Researcher: The target is an RNase III domain-containing protein from Heimdallarchaeum: MDNSFLNKKKLNEIINNKQLAKFGDSVVNFVYSYALFKAYNILVGIKVSDYCLSEACKGSPLRDYVGTRKKKGELGDAVEAFIGYIVIQNESKLLEIVSNMVQFFKLTKIALKQPEEAICIKAFSFLIDKLFNEL

The starting antibody Fv, with heavy (HC) and light (LC) chains each numbered sequentially, is: VH: EVQLVQSGAEVKKPGASVKVSCKASGFTITSYAIHWVRQRPGQGLEWIGWIYPFVEVAMFDPKFQGKARITVDASISTAYLELSRLRSDDTAVYYCSRSMLDYWGQGTLVTVSS VL: AVVMTQTPLSLPVTLGQPASISCKSSQSFSEDGIKLYANWFQQRPGQSPKRLIYLTSKRASGVPDRFSGSGSGTDFTLKISRVEAEDLGVYYCWQDLNFIYTFGQGTKLEIK

Here is the predicted structure of the unmutated complex.
Amino acid sequence: MDNSFLNKKKLNEIINNKQLAKFGDSVVNFVYSYALFKAYNILVGIKVSDYCLSEACKGSPLRDYVGTRKKKGELGDAVEAFIGYIVIQNESKLLEIVSNMVQFFKLTKIALKQPEEAICIKAFSFLIDKLFNEL
Amino acid sequence: EVQLVQSGAEVKKPGASVKVSCKASGFTITSYAIHWVRQRPGQGLEWIGWIYPFVEVAMFDPKFQGKARITVDASISTAYLELSRLRSDDTAVYYCSRSMLDYWGQGTLVTVSS
Amino acid sequence: AVVMTQTPLSLPVTLGQPASISCKSSQSFSEDGIKLYANWFQQRPGQSPKRLIYLTSKRASGVPDRFSGSGSGTDFTLKISRVEAEDLGVYYCWQDLNFIYTFGQGTKLEIK
Repeated sequence: MDNSFLNKKKLNEIINNKQLAKFGDSVVNFVYSYALFKAYNILVGIKVSDYCLSEACKGSPLRDYVGTRKKKGELGDAVEAFIGYIVIQNESKLLEIVSNMVQFFKLTKIALKQPEEAICIKAFSFLIDKLFNEL
Repeated sequence: EVQLVQSGAEVKKPGASVKVSCKASGFTITSYAIHWVRQRPGQGLEWIGWIYPFVEVAMFDPKFQGKARITVDASISTAYLELSRLRSDDTAVYYCSRSMLDYWGQGTLVTVSS
Repeated sequence: AVVMTQTPLSLPVTLGQPASISCKSSQSFSEDGIKLYANWFQQRPGQSPKRLIYLTSKRASGVPDRFSGSGSGTDFTLKISRVEAEDLGVYYCWQDLNFIYTFGQGTKLEIK
């Protein structure tokens, strides 16, 4: 697949795909939960909230592609579909995404006093930026 | 169309400070990492650092820690590089760029001489 | 910090002939197991750098297919299959492991 530039129409088709969003939901929950374990030795199963994903979308390059009238659920679905698509295209990205998120946690040293939602939002915004610019 | 437009050339004396601007259009400046890179005369590229305003994270090359500051004013879509305690070997063209260095400003010549 | 070492630093070529530039990194993975990818800039005289290749082998938008990137581990190569007059300039490899960007010294492509 040629990823040397972004086609607005193709990206919009991907991020509006409901089946990709449902698959991506499982991916984001896994990578976030596993990254917490690898970075902090915290063993939990996290369901990443729509609020986290929608705010992360707004703080990321995907904001420029999702339109200004999308609802919170639609913004979250866009993130899930985007990440799901990337993993479907290249299975090795699944563990690379985990490692990138772990590296983000360690190198930025996000304070434990920050609300859990703020940490989630920043981690996914950063991840989306990295993946978007690798397309 | 993504564009990064930088402020004009500056002439400074050793010991002074300079603040270079980089105005972004065609994207939401707070939703990307914004980089600064310099190129001294006849030499290669040197990365200074980046800032990602929404994420509230910045990273710098160790040799620029404490010398360089990177800030963003989202209301006017503008990033800034501030360099302090200028020396003659800080004479360079300074570039701003976006995440993964995909788009570049036109460069700003900063000349430091007595 | 990851060091990127380019060879040669100056590369005289004849138009229509191939050119090859090498870049070696001081490491191939981060502590957290993230693989190093090499990226390449072209800087024509008097211009800003332009991204040519990212993720070792992907061409950036608008880059002619005579440019190709390859490599693995610590060894990376930029190839130009047939050099054209507009290819004059300096070529840099770079990497962003651990969110710290480092660049090779540059290779000046000189057309005889």

Modeller: All structures and binding outcomes here are computed predictions, not experimental measurements.

Researcher: What happens with HC Ser31→Leu, HC Phe54→His and LC Tyr54→Thr?

Modeller: That variant is a far poorer predicted binder, with no reliable pose. In the parent sequence, HC Ser31 hydrogen-bonds to the target's Lys58 backbone, HC Phe54 rests against its Gly59, Ile121 and Ser125, and LC Tyr54 meets its Glu134 and Leu135. Any of the three changes could be responsible.

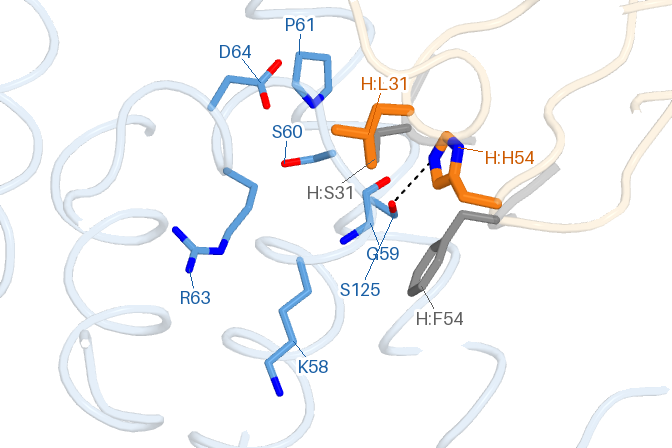
HC Ser31→Leu and Phe54→His near target Lys58, Gly59, Ser60 and Ser125, with old side chains gray, new ones orange and target residues blue. Only one of the repeated predictions is pictured each time, with dashes for its possible hydrogen bonds; only those that persist from model to model count as bonds in the text.

Researcher: How about HC Phe27→Tyr with LC Lys58→Gln?

Modeller: The pair ranks far worse, and its placement is uncertain. HC Phe27 only grazes target Asp64, while LC Lys58 hydrogen-bonds to the backbone of target Glu134. Shorter, neutral glutamine might lose that bond, but the two effects can't be separated.

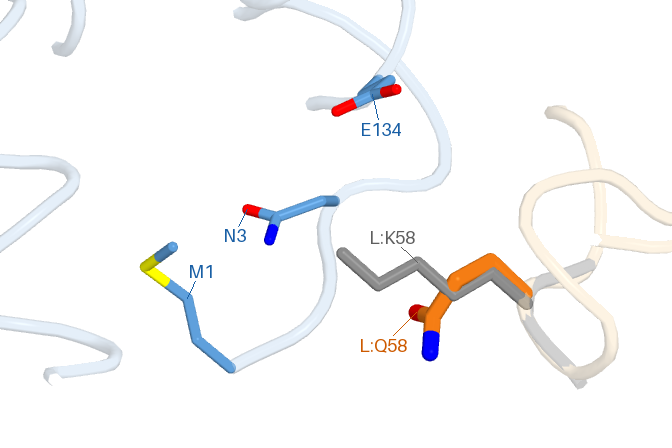
LC Lys58→Gln overlaid on the parent pose, near target Met1, Asn3 and Glu134.

Researcher: And HC Glu56→Gln, HC Ser99→Tyr and LC Phe99→Leu?

Modeller: They underperform badly in silico, giving no dependable pose. Glutamine cannot keep HC Glu56's salt bridge to target Lys122, tyrosine may crowd the spot where HC Ser99 bonds to target Asp129, and leucine offers less surface than LC Phe99 to target Gln103, Leu107 and Phe126.

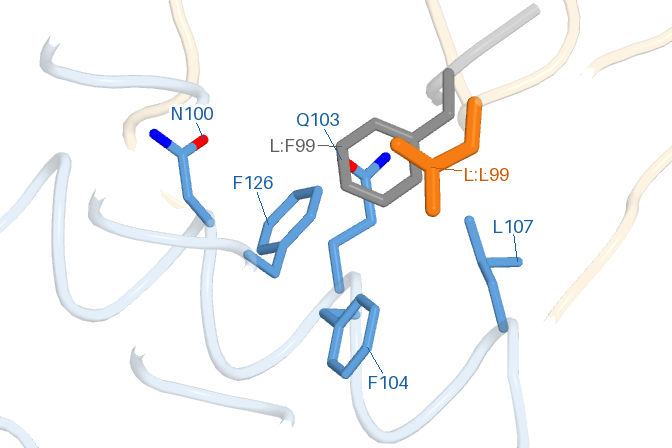
LC Phe99→Leu beside target Gln103, Leu107 and Phe126.

Researcher: What does LC Ile34→Val do alone?

Modeller: It makes a better predicted binder and joins the parent sequence. In CDR-L1, isoleucine lies against the target's helical Ser99, Asn100 and Gln103; valine keeps Ser99 and Gln103. One fewer carbon may fit more comfortably, though the contacts don't explain the gain.

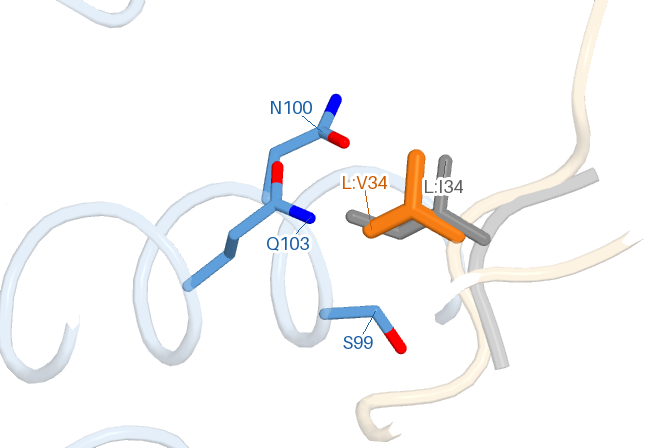
LC Ile34→Val beside target Ser99, Asn100 and Gln103.

Researcher: What about HC Ser31→Arg, Ala33→Phe and Val55→Ala?

Modeller: This variant ranks better, so all three carry forward. HC Arg31 keeps the backbone bond to target Lys58 and reaches further, touching target Arg63 and forming a salt bridge with Asp64. HC Phe33 covers target Phe126 and Asp129, where alanine scarcely reached Asp129. HC Ala55 still meets target Phe104 and Lys122. The new charge pair and aromatic packing plausibly outweigh the bonds that HC Thr28 and Tyr32 lose to target Asp64, but no change is isolated.

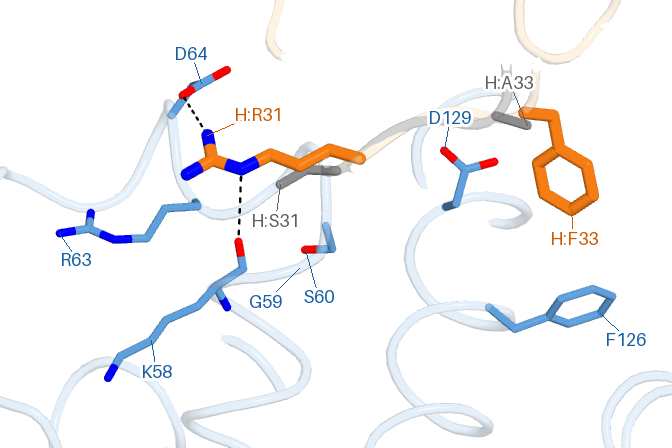
HC Ser31→Arg and Ala33→Phe with target Lys58, Arg63, Asp64, Phe126 and Asp129.

Researcher: Suppose we take HC Phe54→Ile and LC Phe99→His.

Modeller: The ranking is far worse. HC Ile54 gives up the phenylalanine's packing and only brushes target Lys122. LC His99 hydrogen-bonds to target Asn100 but leaves its Phe126 and Lys130. The binder shifts, and HC Arg31 loses its salt bridge, suggesting that one or both phenylalanines help seat it.

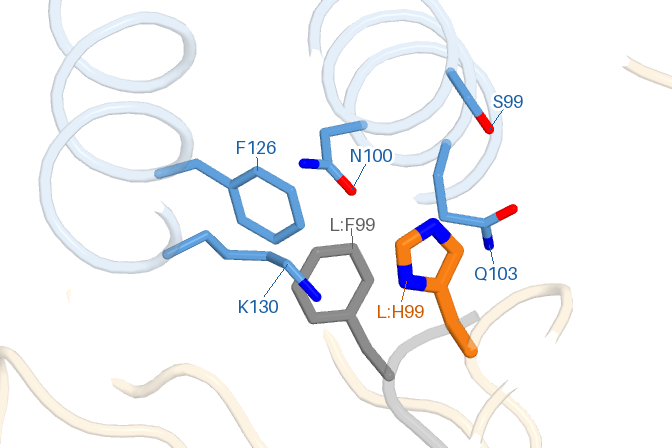
LC Phe99→His near target Asn100, Gln103, Phe126 and Lys130.

Researcher: How do HC Arg31→Ser, HC Phe33→Trp and LC Leu55→Tyr fare?

Modeller: They give a much poorer predicted binder. HC Ser31 lacks arginine's bonds to target Lys58 and Asp64. HC Trp33 keeps its packing and adds a hydrogen bond to target Asp129, while LC Tyr55 adds bonds to target Lys93 and Glu96. Extra hydrogen bonds need not help, perhaps because larger rings strain the fit.

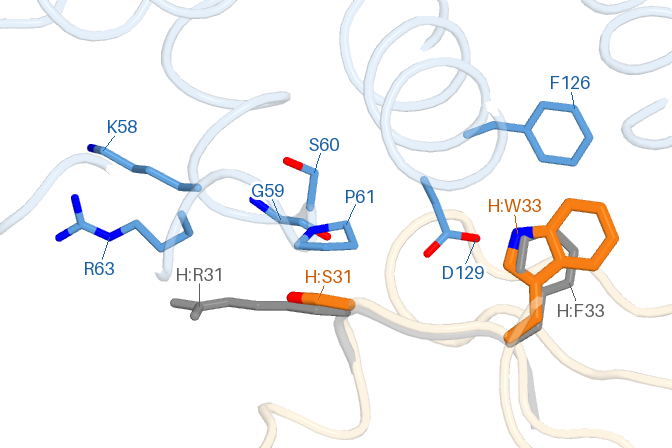
HC Arg31→Ser and Phe33→Trp near target Ser60, Pro61, Phe126 and Asp129.

Researcher: And HC Tyr32→Trp with HC Ser99→His?

Modeller: That combination underperforms by a wide margin in silico. HC Trp32 keeps target Pro61 and adds Phe132. In CDR-H3, His99 retains serine's bond to target Asp129 and adds one to Asn133. These gains don't explain the drop; crowding is one possibility.

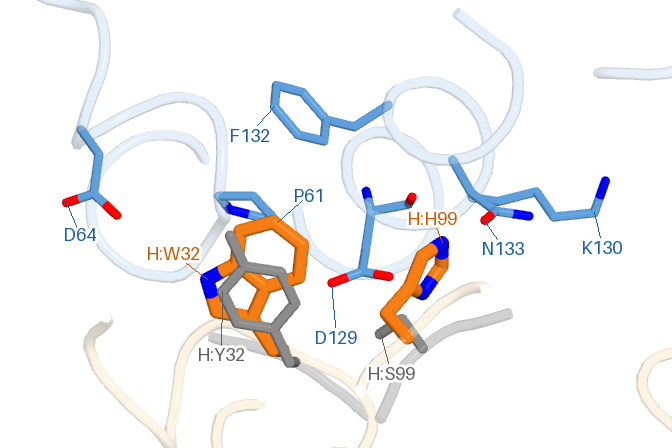
HC Tyr32→Trp and Ser99→His near target Pro61, Asp129, Phe132 and Asn133.

Researcher: What about HC Trp50→Arg by itself?

Modeller: It ranks far worse, with no trustworthy pose. The CDR-H2 tryptophan lies against target Leu107 and Phe126. A flexible, charged side chain is probably a poor substitute for a broad ring on that hydrophobic patch.

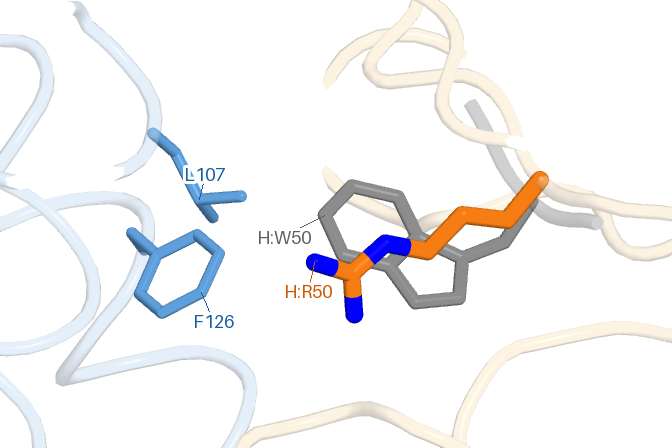
HC Trp50→Arg overlaid on the parent pose, beside target Leu107 and Phe126.

Researcher: And HC Phe33→Val, HC Tyr52→His and LC Phe99→Lys?

Modeller: Predicted binding is far poorer, and no pose is convincing. All three original rings touch target Phe126, and HC Tyr52 also hydrogen-bonds to target Gly59 and Ser125. Smaller or charged replacements presumably dismantle that aromatic cluster, though their individual shares are unknown.

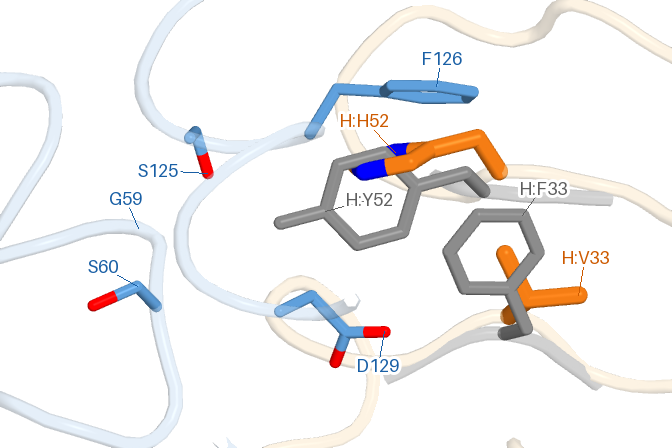
HC Tyr52→His and Phe33→Val overlaid on the parent pose, near target Gly59, Ser125, Phe126 and Asp129.

Researcher: What do LC Ser30→Asn and LC Tyr37→Lys bring?

Modeller: They outperform the parent sequence in silico, and both are kept. LC Asn30 hydrogen-bonds to target Ser99, where serine had no stable contact. LC Lys37 turns tyrosine's hydrogen bond with target Glu96 into a salt bridge, despite the like charge of target Lys93 nearby. LC Glu31 and Asp32 also gain salt bridges to target Lys106 and Lys38, respectively. Better charge matching across CDR-L1 is a likely reason.

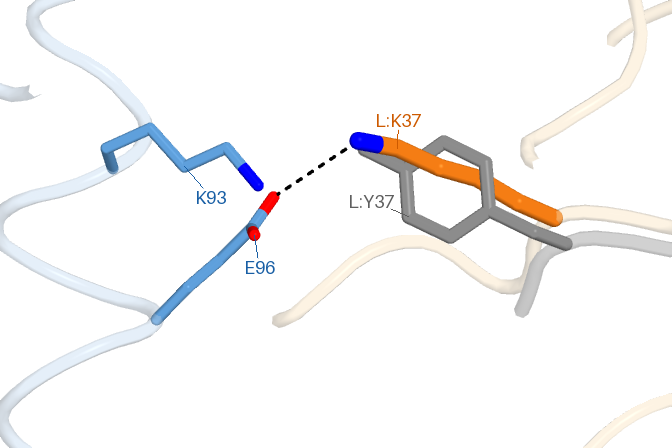
LC Tyr37→Lys beside target Lys93 and Glu96.

Researcher: How does HC Arg31→Lys compare?

Modeller: It ranks about the same, so arginine stays. Lysine loses the backbone bond to target Lys58 but keeps the Asp64 salt bridge and the packing on Gly59 and Ser60. Either basic residue seems to serve.

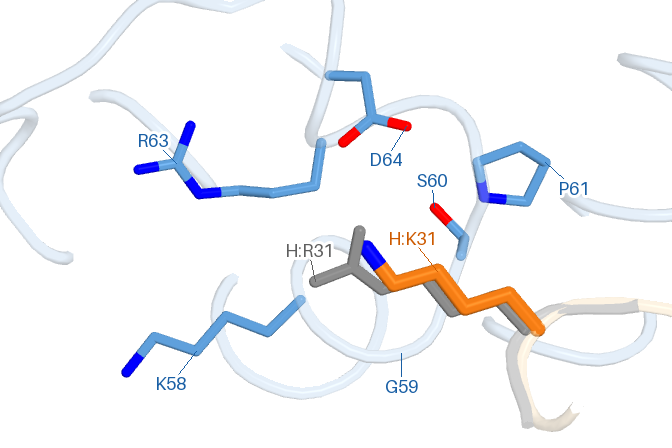
HC Arg31→Lys near target Lys58, Gly59, Ser60 and Asp64.

Researcher: And HC Arg31→Asn, HC Ala58→Leu and LC Ser61→Arg?

Modeller: The prediction is essentially level, and none is adopted. HC Asn31 loses the salt bridge but bonds to the backbone of target Lys58 and Ser60, so charge there appears dispensable in this combination. HC Leu58, like alanine, hardly reaches target Leu107, and LC Arg61 trades target Phe5 for Leu6.

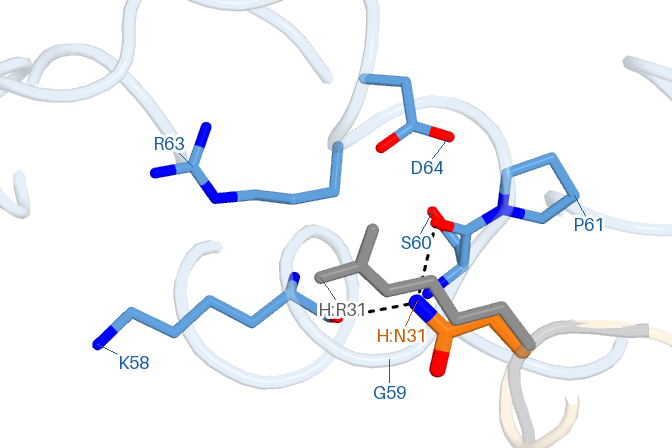
HC Arg31→Asn near target Lys58, Gly59, Ser60 and Asp64.

Researcher: What about LC Tyr54→Asn, in the framework?

Modeller: The ranking hardly moves, and tyrosine remains. Asparagine loses the ring's contact with target Glu134 and its bond to the Leu135 backbone. LC Lys58 picks up a bond to that backbone, which may compensate.

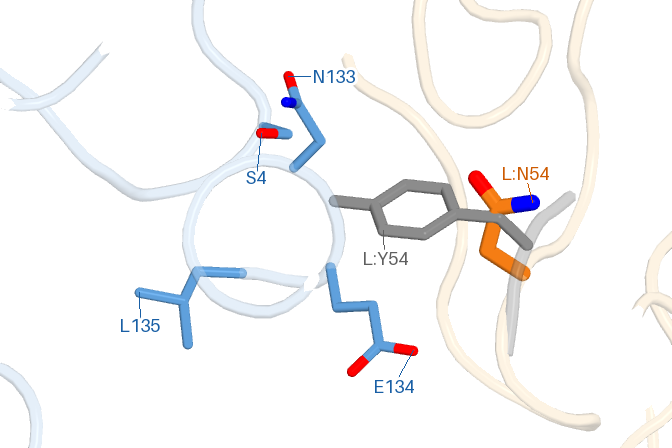
LC Tyr54→Asn near target Asn133, Glu134 and Leu135.

Researcher: And LC Leu55→Met?

Modeller: It performs comparably in silico, so leucine is retained. Both lie against target Glu134, suggesting that either medium-sized hydrophobic side chain suits this CDR-L2 position.

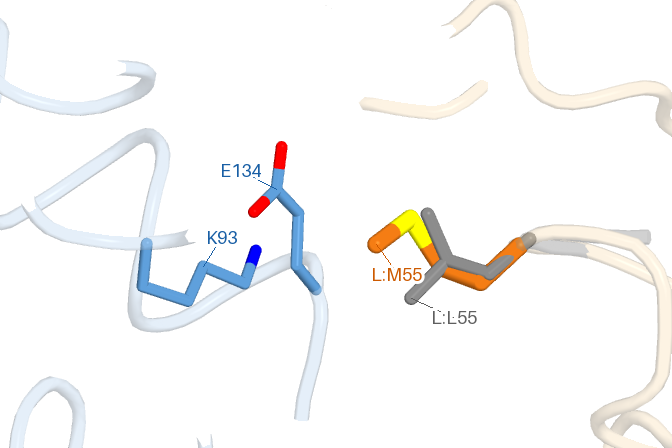
LC Leu55→Met near target Lys93 and Glu134.

Researcher: What happens with HC Arg31→His, HC Ala55→Glu and LC Glu31→Tyr?

Modeller: The variant is a far poorer predicted binder. HC His31 bonds to target Gly59 and Asp129 instead of Lys58 and Asp64. HC Glu55 pairs with target Lys122, but HC Glu56 loses that same salt bridge. LC Tyr31 gives up glutamate's bonds to target Gln103 and Lys106, and HC Trp50 leaves target Phe126. These losses may add up.

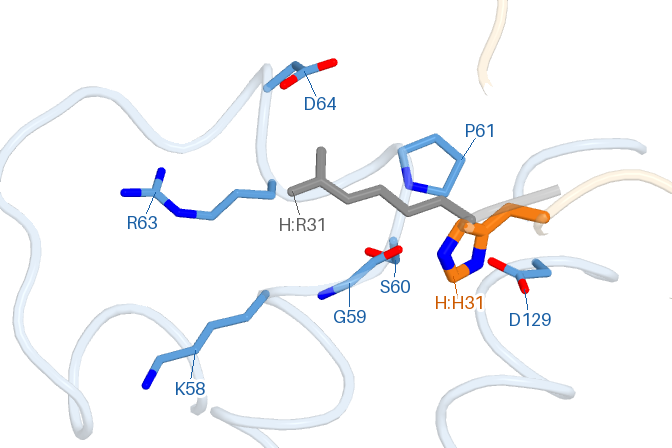
HC Arg31→His near target Lys58, Gly59, Asp64 and Asp129.

Researcher: How about LC Ser61→Asn?

Modeller: It ranks alongside the parent sequence, which stays unchanged. Serine touches target Phe5 and asparagine holds no lasting contact, so this interaction probably matters little.

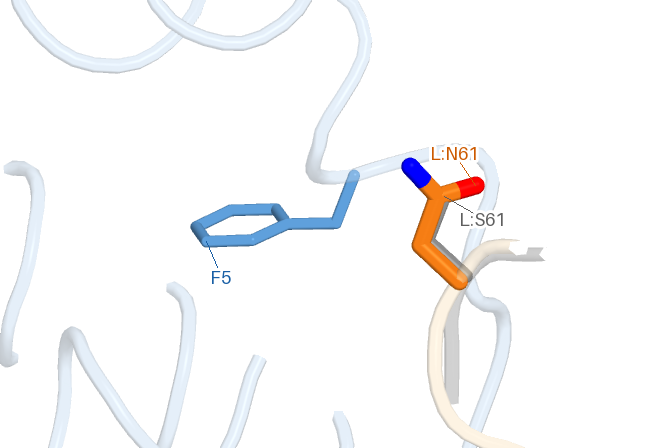
LC Ser61→Asn beside target Phe5.

Researcher: Which design is best overall?

Modeller: The one carrying HC Ser31→Arg, Ala33→Phe and Val55→Ala, with LC Ser30→Asn, Ile34→Val and Tyr37→Lys. It ranks far better than the start and has a confidently predicted interface.

Its sequence is: VH: EVQLVQSGAEVKKPGASVKVSCKASGFTITRYFIHWVRQRPGQGLEWIGWIYPFAEVAMFDPKFQGKARITVDASISTAYLELSRLRSDDTAVYYCSRSMLDYWGQGTLVTVSS VL: AVVMTQTPLSLPVTLGQPASISCKSSQSFNEDGVKLKANWFQQRPGQSPKRLIYLTSKRASGVPDRFSGSGSGTDFTLKISRVEAEDLGVYYCWQDLNFIYTFGQGTKLEIK

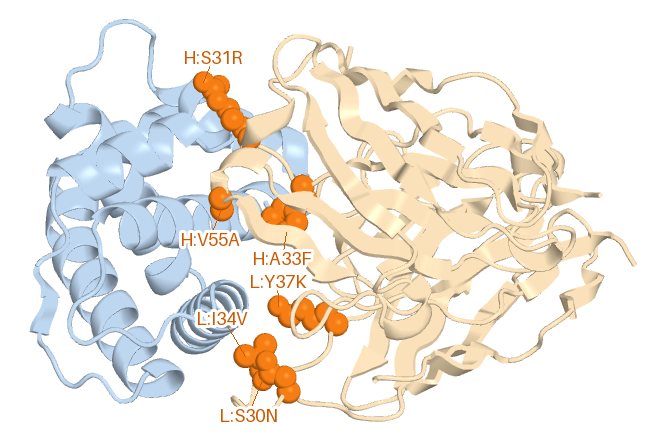
The final complex, with the target pale blue, the binder pale orange and side chains that differ from the start as orange spheres.

Researcher: So what does this target want from a binder?

Modeller: The predictions favor an aromatic cluster around target Phe126, supplied by HC Phe33, Trp50 and Tyr52 and LC Phe99, with HC Phe54 alongside on target Ile121 and Ser125. The evidence is clearest for HC Trp50, since the others change only in groups.

Around that core they favor complementary charges: HC Glu56 facing target Lys122, and LC Glu31, Asp32 and Lys37 facing target Lys106, Lys38 and Glu96. HC position 31 suits arginine or lysine near target Asp64, or possibly asparagine bonding to the nearby backbone. LC position 34 prefers valine to isoleucine, while LC positions 54, 55 and 61 tolerate some substitutions.

They argue against shrinking or charging the core aromatics and, less certainly, against putting rings at HC Ser99 or enlarging those at HC positions 32 and 33. Added contacts alone do not make a better predicted binder.